The binder, an antibody Fv, covered a mixed surface on a Fusobacterium YcaO domain-containing protein. Its light chain lay against a largely hydrophobic patch of helices and a strand, while its heavy chain met polar and charged residues on the strands.

Target sequence: MEEQSILNYCIKNFLKNYNTQPRFKASVDSKYIEVELFFSQGDLNPISVGFCSNYNSLNEGYCTAAINAFKNLDSSLLP

Starting design: VH: QVQLQESGPGLVKPSETLSLTCTVSGGSISSDQWSWVRQPPGKGLEWIGYIRRGGRTNYNPSLKSRLTISVDMSKSQFSLTLSSATAADTAVYYCAREPDRSSSNALDYWGQGTLVTVSS VL: DIVMTQSPLSLPVTPGEPASISCRSSQSDPVLKWFTELAWYLQKPGQSPQLLIYLDSIRYSGVPDRFSGSGSGTDFTLKISRVEAEDVGVYYCMQAIFGLITFGQGTRLEIK

The predicted pose of the binder on its target:
């Protein structure tokens, strides 16, 4: 299953469970991609954080880190 | 109120290192994201890179091989170095802040800018 | 590489008339909209850029309500309902995605 399909599944479940669309803030350094997950725009603190250090493209890396943020928040959000 | 001020040499010789410092006053440097942006004379804005708390950086890919951004928390400063300067690096250099208390990457406070000319 | 394309690049406007500036991202993947933020800046002559709109459509504090931002994904618009003389300058969109920040090439708004 491609990372984008898994991410779409997590986003749909998040919307269903929390009645809001997730927001993401991503950053990168020399070692890993970090994605912070928020309940809404303008929130100060993320509700979860995910990482990816082994990826073939930046897009895949960001998707994987976002999936990991959902997993760290609530693993039932994953397929 | 947070204020940012760029400082450094206005003239840099080709092949030498361009070096600038941004001093943050009227607030704390902790937890915010700090960016450098440049503007060649008469041209548009170009993002250089940022640094976050914990020292994590992200750099414009076109500059990454020559670029270092660092922070000195004790002096409330963050710095830019760009090695092997060329005439294409001539620009007004701005430092800018991403506001804390926001999930946004937008740059709400900007320094006044400082012109750096790369010329013999 | 992501390119932000602004249109028009030059925008002469009679005072009191509306203005509209578009910004288009070269990144079209619909999943990536969740990682995308667009902001708008004005650089008045001789000044540093100032933030107008962030998170696609939210006006920054102190920005007049004649400025509005809209759009999502790849297509974004800044509207000025009634242009005033103080609105002269260069407008930039800025996309933040994947930890990368990309500015559009700018739109110069001038009073005719």
């Amino acid at each position: 299953m491609e990372e984008q399909s898994i991410l779409n599944y997590c986003i749909k479940n998040f919307l269903k469970n929390y009645n809001t669309q997730p927001r993401f803030k991503a950053s990168v350094d020399s070692k890993y991609i970090e994605v912070e997950l928020f309940f809404s725009q303008g929130d100060l603190n993320p509700i979860s954080v995910g990482f990816c250090s082994n990826y073939n493209s930046l897009n895949e890396g960001y998707c994987t880190a976002a999936i990991n943020a959902f997993k760290n928040l609530d693993s039932s959000l994953l397929p | 109120q947070v204020q940012l001020q760029e400082s450094g040499p206005g003239l840099v010789k080709p092949s030498e290192t361009l070096s600038l410092t941004c001093t943050v006053s009227g607030g704390s440097i902790s937890s915010d994201q700090w960016s450098w942006v440049r503007q060649p004379p008469g041209k548009g804005l170009e993002w250089i890179g940022y640094i976050r708390r914990g020292g994590r950086t992200n750099y414009n890919p076109s500059l990454k091989s020559r670029l270092t951004i660092s922070v000195d928390m004790s002096k409330s400063q963050f710095s830019l170095t760009l090695s092997s300067a060329t005439a294409a690096d001539t620009a007004v250099y701005y430092c800018a802040r991403e506001p804390d208390r926001s999930s946004s990457n937008a740059l709400d406070y900007w320094g006044q800018g400082t012109l750096v000319t790369v010329s013999s | 590489d992501i390119v932000m394309t602004q249109s028009p690049l030059s925008l002469p406007v009679t005072p009191g008339e509306p203005a509209s500036i578009s910004c288009r991202s070269s990144q079209s993947d619909p999943v990536l909209k969740w990682f995308t933020e667009l902001a708008w800046y004005l650089q008045k002559p001789g000044q540093s850029p100032q933030l107008l709109i962030y998170l696609d459509s939210i006006r920054y504090s102190g920005v007049p309500d004649r400025f509005s931002g809209s759009g999502s994904g790849t297509d974004f618009t800044l509207k000025i309902s009634r242009v005033e003389a103080e609105d002269v300058g260069v407008y930039y969109c800025m996309q933040a995605i994947f930890g990368l920040i990309t500015f559009g090439q700018g739109t110069r708004l001038e009073i005719k």

Nothing was measured in a lab: the structures were predicted, and each effect was judged from a computed score. Numbering runs sequentially along each chain, and residues without a chain label belong to the target. The starting design was the first baseline.

## Step 1

Heavy-chain Q33R (CDR-H1) was combined with light-chain I58K (CDR-L2), F98L and G99A (CDR-L3). Light-chain Phe98 had packed against Tyr62; the other three only grazed the target. Predicted binding improved, and all four entered the baseline.

The arginine hydrogen-bonded to Ala26 and Ser27 despite nearby Lys25, and the lysine formed a salt bridge with Asp43. The leucine kept the packing and backbone hydrogen bond to Tyr62, and the alanine met Ser27. The added polar contacts plausibly helped, though no substitution was isolated.

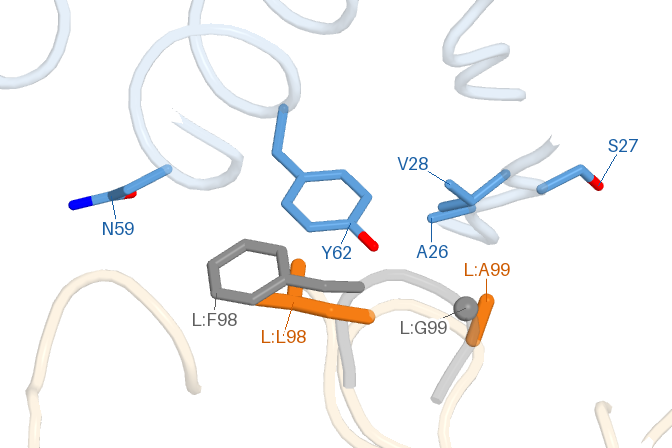
Light-chain F98L and G99A near Ser27 and Tyr62, with old side chains gray, new ones orange and target residues blue. Throughout, dashed lines are the polar contacts of just the one model drawn; the text follows the consensus of the predictions, so the two can differ.

## Step 2

Heavy-chain P99T, S102P and S103K (CDR-H3) accompanied light-chain L98V. The heavy-chain residues had contacted Lys25, Phe38, Gly42 and Asp43, and the leucine Tyr62. The variant was inferior by the score and was dropped.

The lysine paired with Glu36, but backbone hydrogen bonds to Lys25 and Tyr62 disappeared. Proline lacks both an amide hydrogen and serine's hydroxyl, which may have contributed.

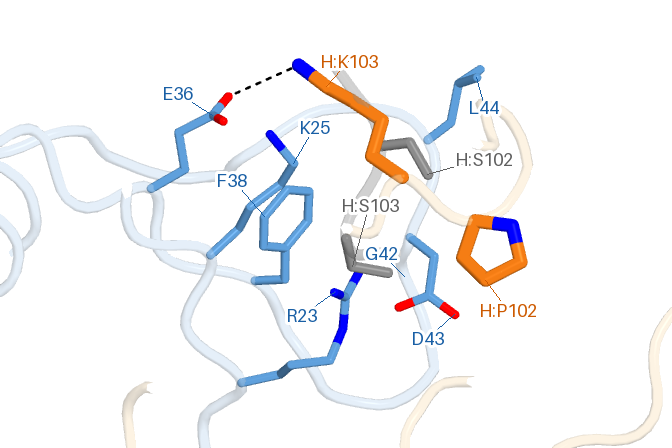
Heavy-chain S103K and S102P near Lys25, Glu36, Phe38 and Asp43.

## Step 3

Light-chain K33L (CDR-L1) replaced a residue without steady contact, and light-chain L98M one resting on Tyr62. Predicted binding was essentially unchanged, so the baseline stood.

The new leucine also stayed clear of the target. Methionine preserved the Tyr62 contacts and reached Leu58, suggesting that a flexible hydrophobic side chain fitted here too.

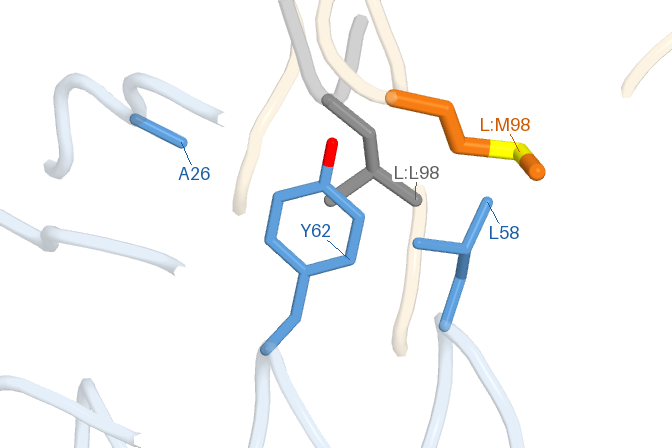
Light-chain L98M near Ala26, Leu58 and Tyr62.

## Step 4

Heavy-chain R33A and S103G removed side chains from residues bonded to Ala26 and Ser27, and to Gly42 and Asp43, respectively. The predicted effect was negative, and neither was kept.

Alanine made no steady contact and glycine only brushed the surface. Losing both sets of hydrogen bonds probably outweighed new salt bridges to Glu36 elsewhere.

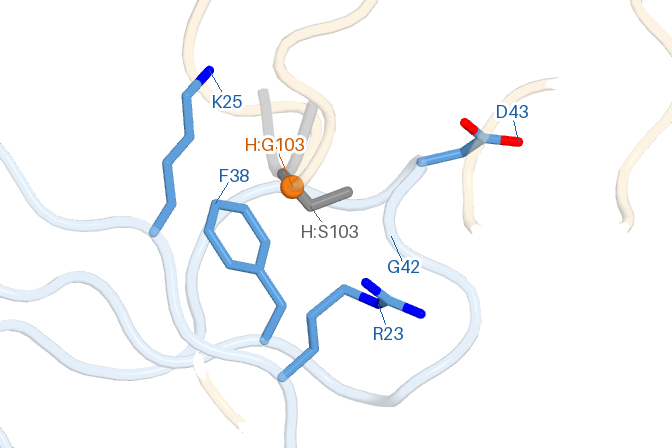
Heavy-chain S103G near Phe38, Gly42 and Asp43.

## Step 5

Light-chain V31L (CDR-L1) lengthened a residue lying against Gln4, while light-chain Y60F altered one with no steady contact. The pair was superior by the score and joined the baseline.

Leucine reached Leu7 as well as Gln4, and the phenylalanine remained off the target. Fuller hydrophobic coverage of the helix was the likelier explanation, although light-chain Leu55 also gained contact with Asp43.

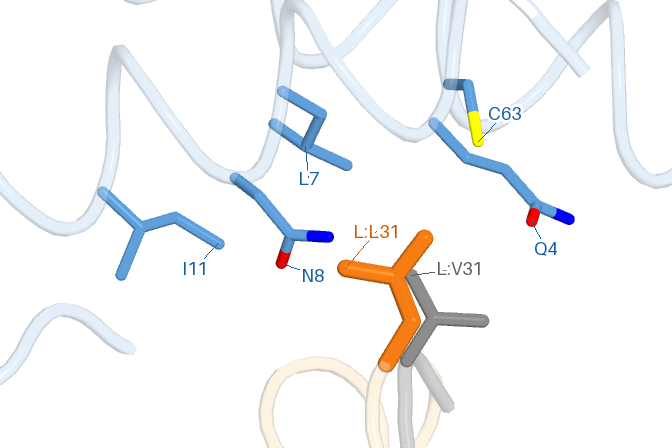
Light-chain V31L near Gln4, Leu7 and Asn8.

## Step 6

Light-chain F35P and T36V changed CDR-L1. The phenylalanine had nestled among Leu7, Phe24, Val35 and Ala66, and the threonine's backbone had bonded to Arg23. The pair was predicted to impair binding severely and was discarded.

Proline merely skimmed Gln21 and valine lost contact. Vacating the hydrophobic patch was probably costly, and proline may also have distorted the loop.

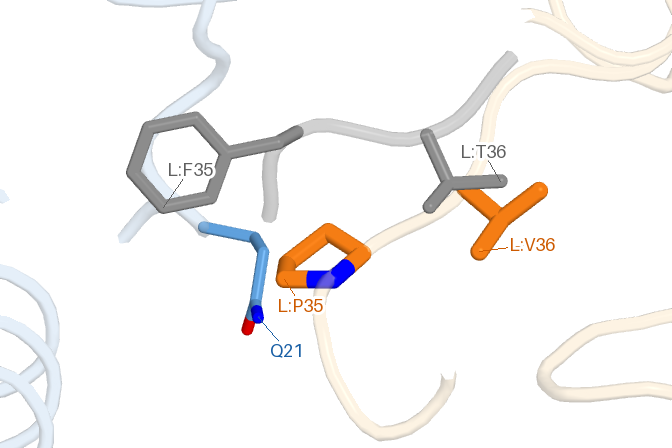
Light-chain F35P and T36V near Gln21, with the old binder laid onto the new pose.

## Step 7

Heavy-chain R33K and S102R came with light-chain F35S and L98I. The old residues had engaged, in order, Ala26 and Ser27, Lys25 and Asp43, the hydrophobic patch, and Tyr62. Predicted binding was reduced, leaving the baseline in place.

Lysine reproduced the old arginine's contacts, but the new arginine lost the Asp43 bond and isoleucine the Tyr62 bond. Serine touched only Phe24 and Tyr62, probably too small and polar for the patch.

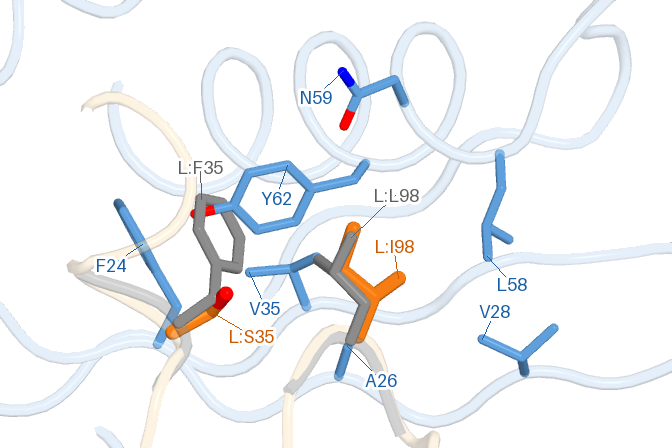
Light-chain F35S and L98I near Phe24, Val35, Leu58 and Tyr62.

## Step 8

Heavy-chain P99T and light-chain L98V returned as a pair, replacing a proline that now grazed Lys25 and the leucine bonded to Tyr62. The predicted effect was strongly negative, and both were dropped.

Threonine made no steady contact, and CDR-H3 lost bonds to Asp43 and Asn45, perhaps because proline had shaped the loop. Valine touched Ala26 and Tyr62 but again lacked the hydrogen bond.

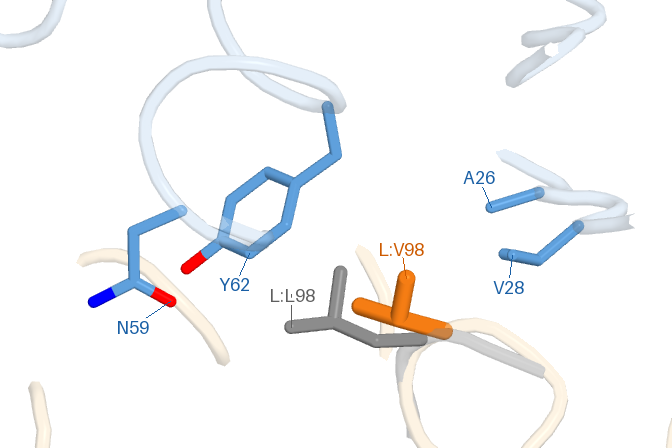
Light-chain L98V near Ala26 and Tyr62.

## Step 9

Heavy-chain R52K (CDR-H2) and light-chain K58F replaced the salt-bridge partners of Glu34 and Asp43, respectively. The variant was far inferior by the score and was set aside.

Lysine still paired with Glu34, whereas phenylalanine rested on Gln41 and could not complement Asp43. That lost charge pair, together with lost CDR-H3 bonds to the same loop, seemed the likelier cause.

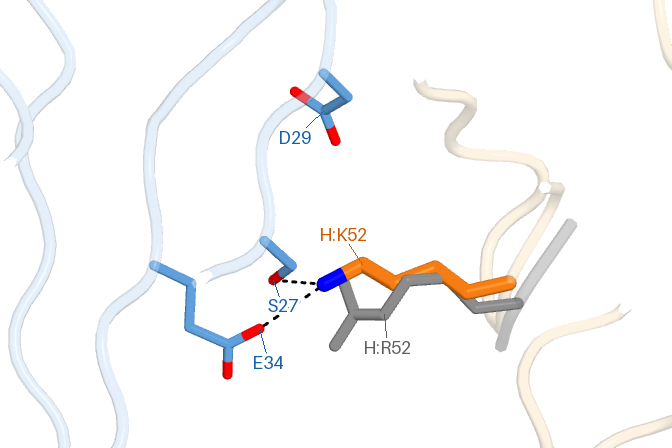
Heavy-chain R52K near Ser27, Asp29 and Glu34.

## Step 10

Heavy-chain Y50L (CDR-H2) replaced a ring at the fringe of Ser27 and Val28, and light-chain T36I a residue whose backbone bonded to Arg23. Predicted binding fell, so the baseline held.

Isoleucine kept that bond, while leucine made no steady contact. Heavy-chain bonds to Ala26 and Asp43 vanished, but the local changes offered no clear explanation.

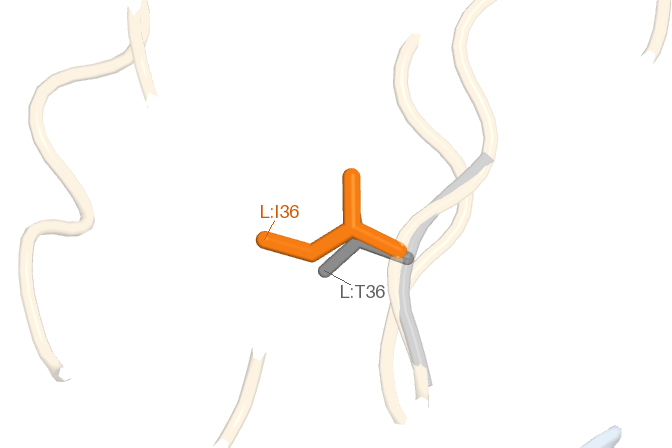
Light-chain T36I, with no target residue close enough to be drawn.

## Step 11

Heavy-chain R33V, Y50D and N105Q were joined by light-chain F35H. The old residues had, respectively, bonded to Ala26 and Ser27, grazed Ser27 and Val28, leaned on Lys25, and filled the hydrophobic patch. The set was predicted to impair binding greatly and was discarded.

Valine and aspartate made no steady contact, while glutamine stayed on Lys25. Histidine retained only Phe24, suggesting that a polar ring was a poor stand-in for phenylalanine, though the losses could not be apportioned.

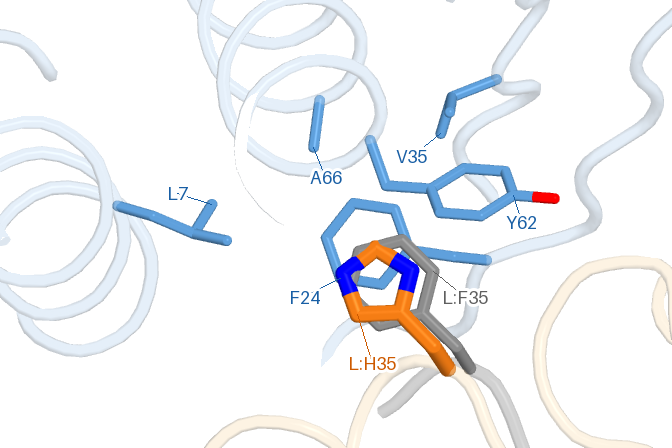
Light-chain F35H near Leu7, Phe24, Val35 and Ala66.

## Step 12

Heavy-chain D100A accompanied light-chain L31G, A96S and L98I. Only the two leucines had steady contacts, one with Gln4 and Leu7, the other with Tyr62. Predicted binding was sharply reduced, and none was retained.

Glycine bonded to Tyr62 through its backbone but left Gln4 and Leu7, and isoleucine again packed without the hydrogen bond. The uncovered helix probably contributed.

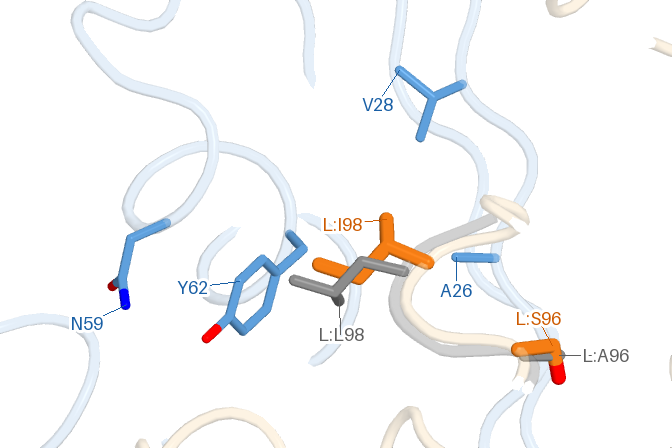
Light-chain L98I and A96S near Ala26, Val28 and Tyr62.

## Step 13

Heavy-chain R33V and E98R were tried with light-chain L31I and A99G. The old residues had engaged, in order, Ala26 and Ser27, Lys25, Gln4 and Leu7, and Val28. The result was inferior by the score, and the baseline remained.

The new arginine put a positive charge beside Lys25 in place of a salt bridge, a likely penalty. Valine lost contact, isoleucine kept only Leu7, and glycine just brushed Ala26.

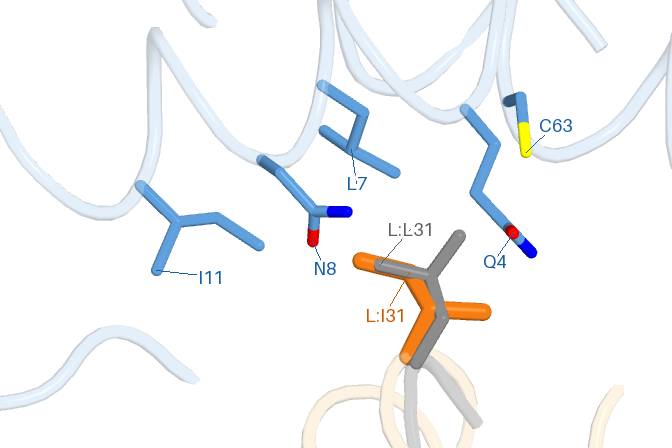
Light-chain L31I near Gln4 and Leu7.

## Step 14

Heavy-chain Y50N again replaced the tyrosine bordering Ser27 and Val28, and light-chain L55V (CDR-L2) shortened a residue lying against Arg23 and Asp43. The predicted effect was strongly negative, so neither was kept.

Asparagine made no steady contact, and valine hardly reached Arg23. Lost packing may have mattered, as may an indirect role for the tyrosine in supporting neighbouring loops.

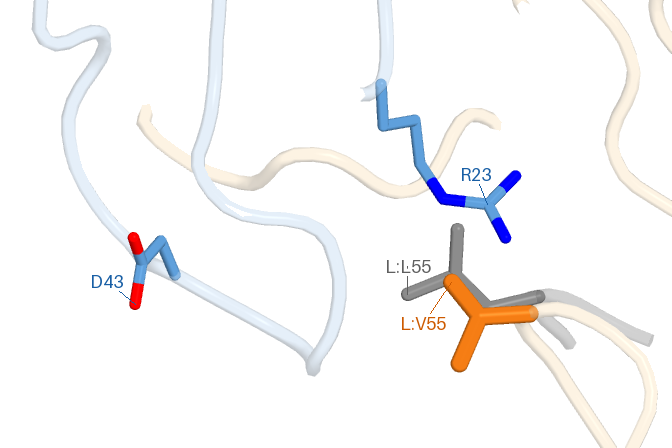
Light-chain L55V near Arg23 and Asp43.

## Step 15

Heavy-chain R33V came with light-chain L31V, I97L and L98F. The arginine had bonded to Ala26 and Ser27, the leucines had covered Gln4, Leu7 and Tyr62, and the isoleucine had no steady contact. Predicted binding dropped steeply, and the set was discarded.

The pose shifted, and the Ala26, Ser27 and Tyr62 bonds of these residues were lost, along with Leu7 packing and a Glu34 salt bridge. Phenylalanine had made the Tyr62 bond in the starting design, so its loss probably reflected the shift.

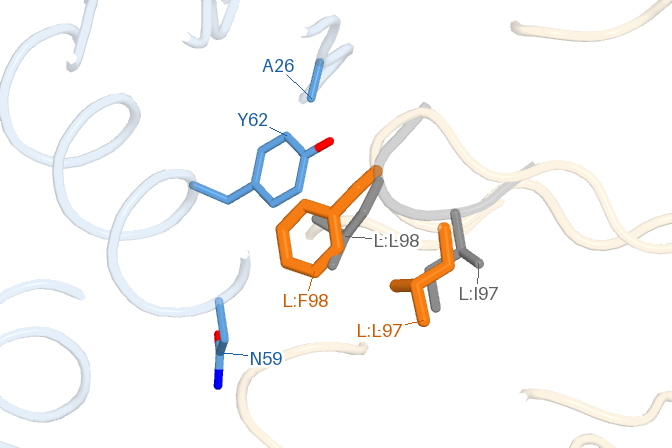
Light-chain L98F and I97L near Ala26, Asn59 and Tyr62.

## Step 16

Heavy-chain N58Q (CDR-H2) extended a residue that just reached Val28, and light-chain L38F (CDR-L1) enlarged one without steady contact. The pair was predicted to improve binding and became the baseline.

Glutamine packed against Val28, plausibly through its extra methylene. The phenylalanine stayed off the target but may have acted indirectly, as light-chain Leu98 gained contact with Leu58.

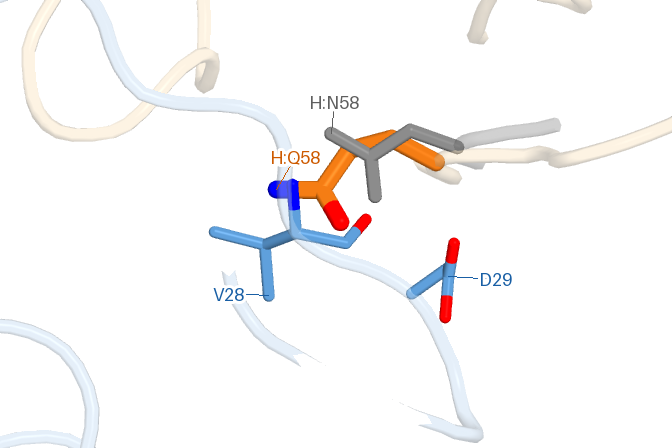
Heavy-chain N58Q near Val28 and Asp29.

## The resulting design

The best design came from step 16 and was far superior to the start by the score, with a confidently predicted interface. It carried heavy-chain Q33R and N58Q, and light-chain V31L, L38F, I58K, Y60F, F98L and G99A.

Final design: VH: QVQLQESGPGLVKPSETLSLTCTVSGGSISSDRWSWVRQPPGKGLEWIGYIRRGGRTQYNPSLKSRLTISVDMSKSQFSLTLSSATAADTAVYYCAREPDRSSSNALDYWGQGTLVTVSS VL: DIVMTQSPLSLPVTPGEPASISCRSSQSDPLLKWFTEFAWYLQKPGQSPQLLIYLDSKRFSGVPDRFSGSGSGTDFTLKISRVEAEDVGVYYCMQAILALITFGQGTRLEIK

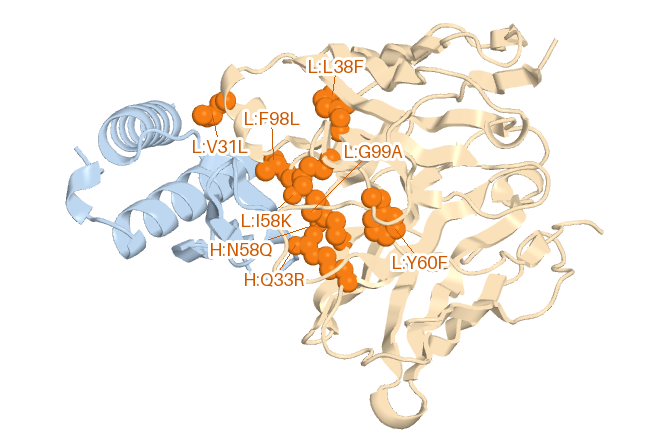
The final complex, with the target pale blue, the binder pale orange and side chains differing from the start as orange spheres.

Since substitutions always came in groups, preferences at single positions remained inferences. On the hydrophobic side, the predictions favored light-chain Phe35 beside Trp34 over Phe24, light-chain Leu31 on the Leu7 helix, and leucine or methionine at light-chain position 98 against Tyr62.

On the polar side, they favored heavy-chain Arg33 bonding to Ala26 and Ser27, heavy-chain Gln58 reaching Val28, and complementary charges: heavy-chain Glu98 for Lys25, heavy-chain Arg52 for Glu34, and light-chain Lys58 for Asp43. They also favored keeping light-chain Leu55, heavy-chain Tyr50 and the proline and serines of CDR-H3.

The changes to avoid, by these predictions, were small or polar residues in the hydrophobic patch, valine or isoleucine at light-chain position 98, short side chains at heavy-chain position 33, and breaking the charge pairs with Lys25 or Asp43.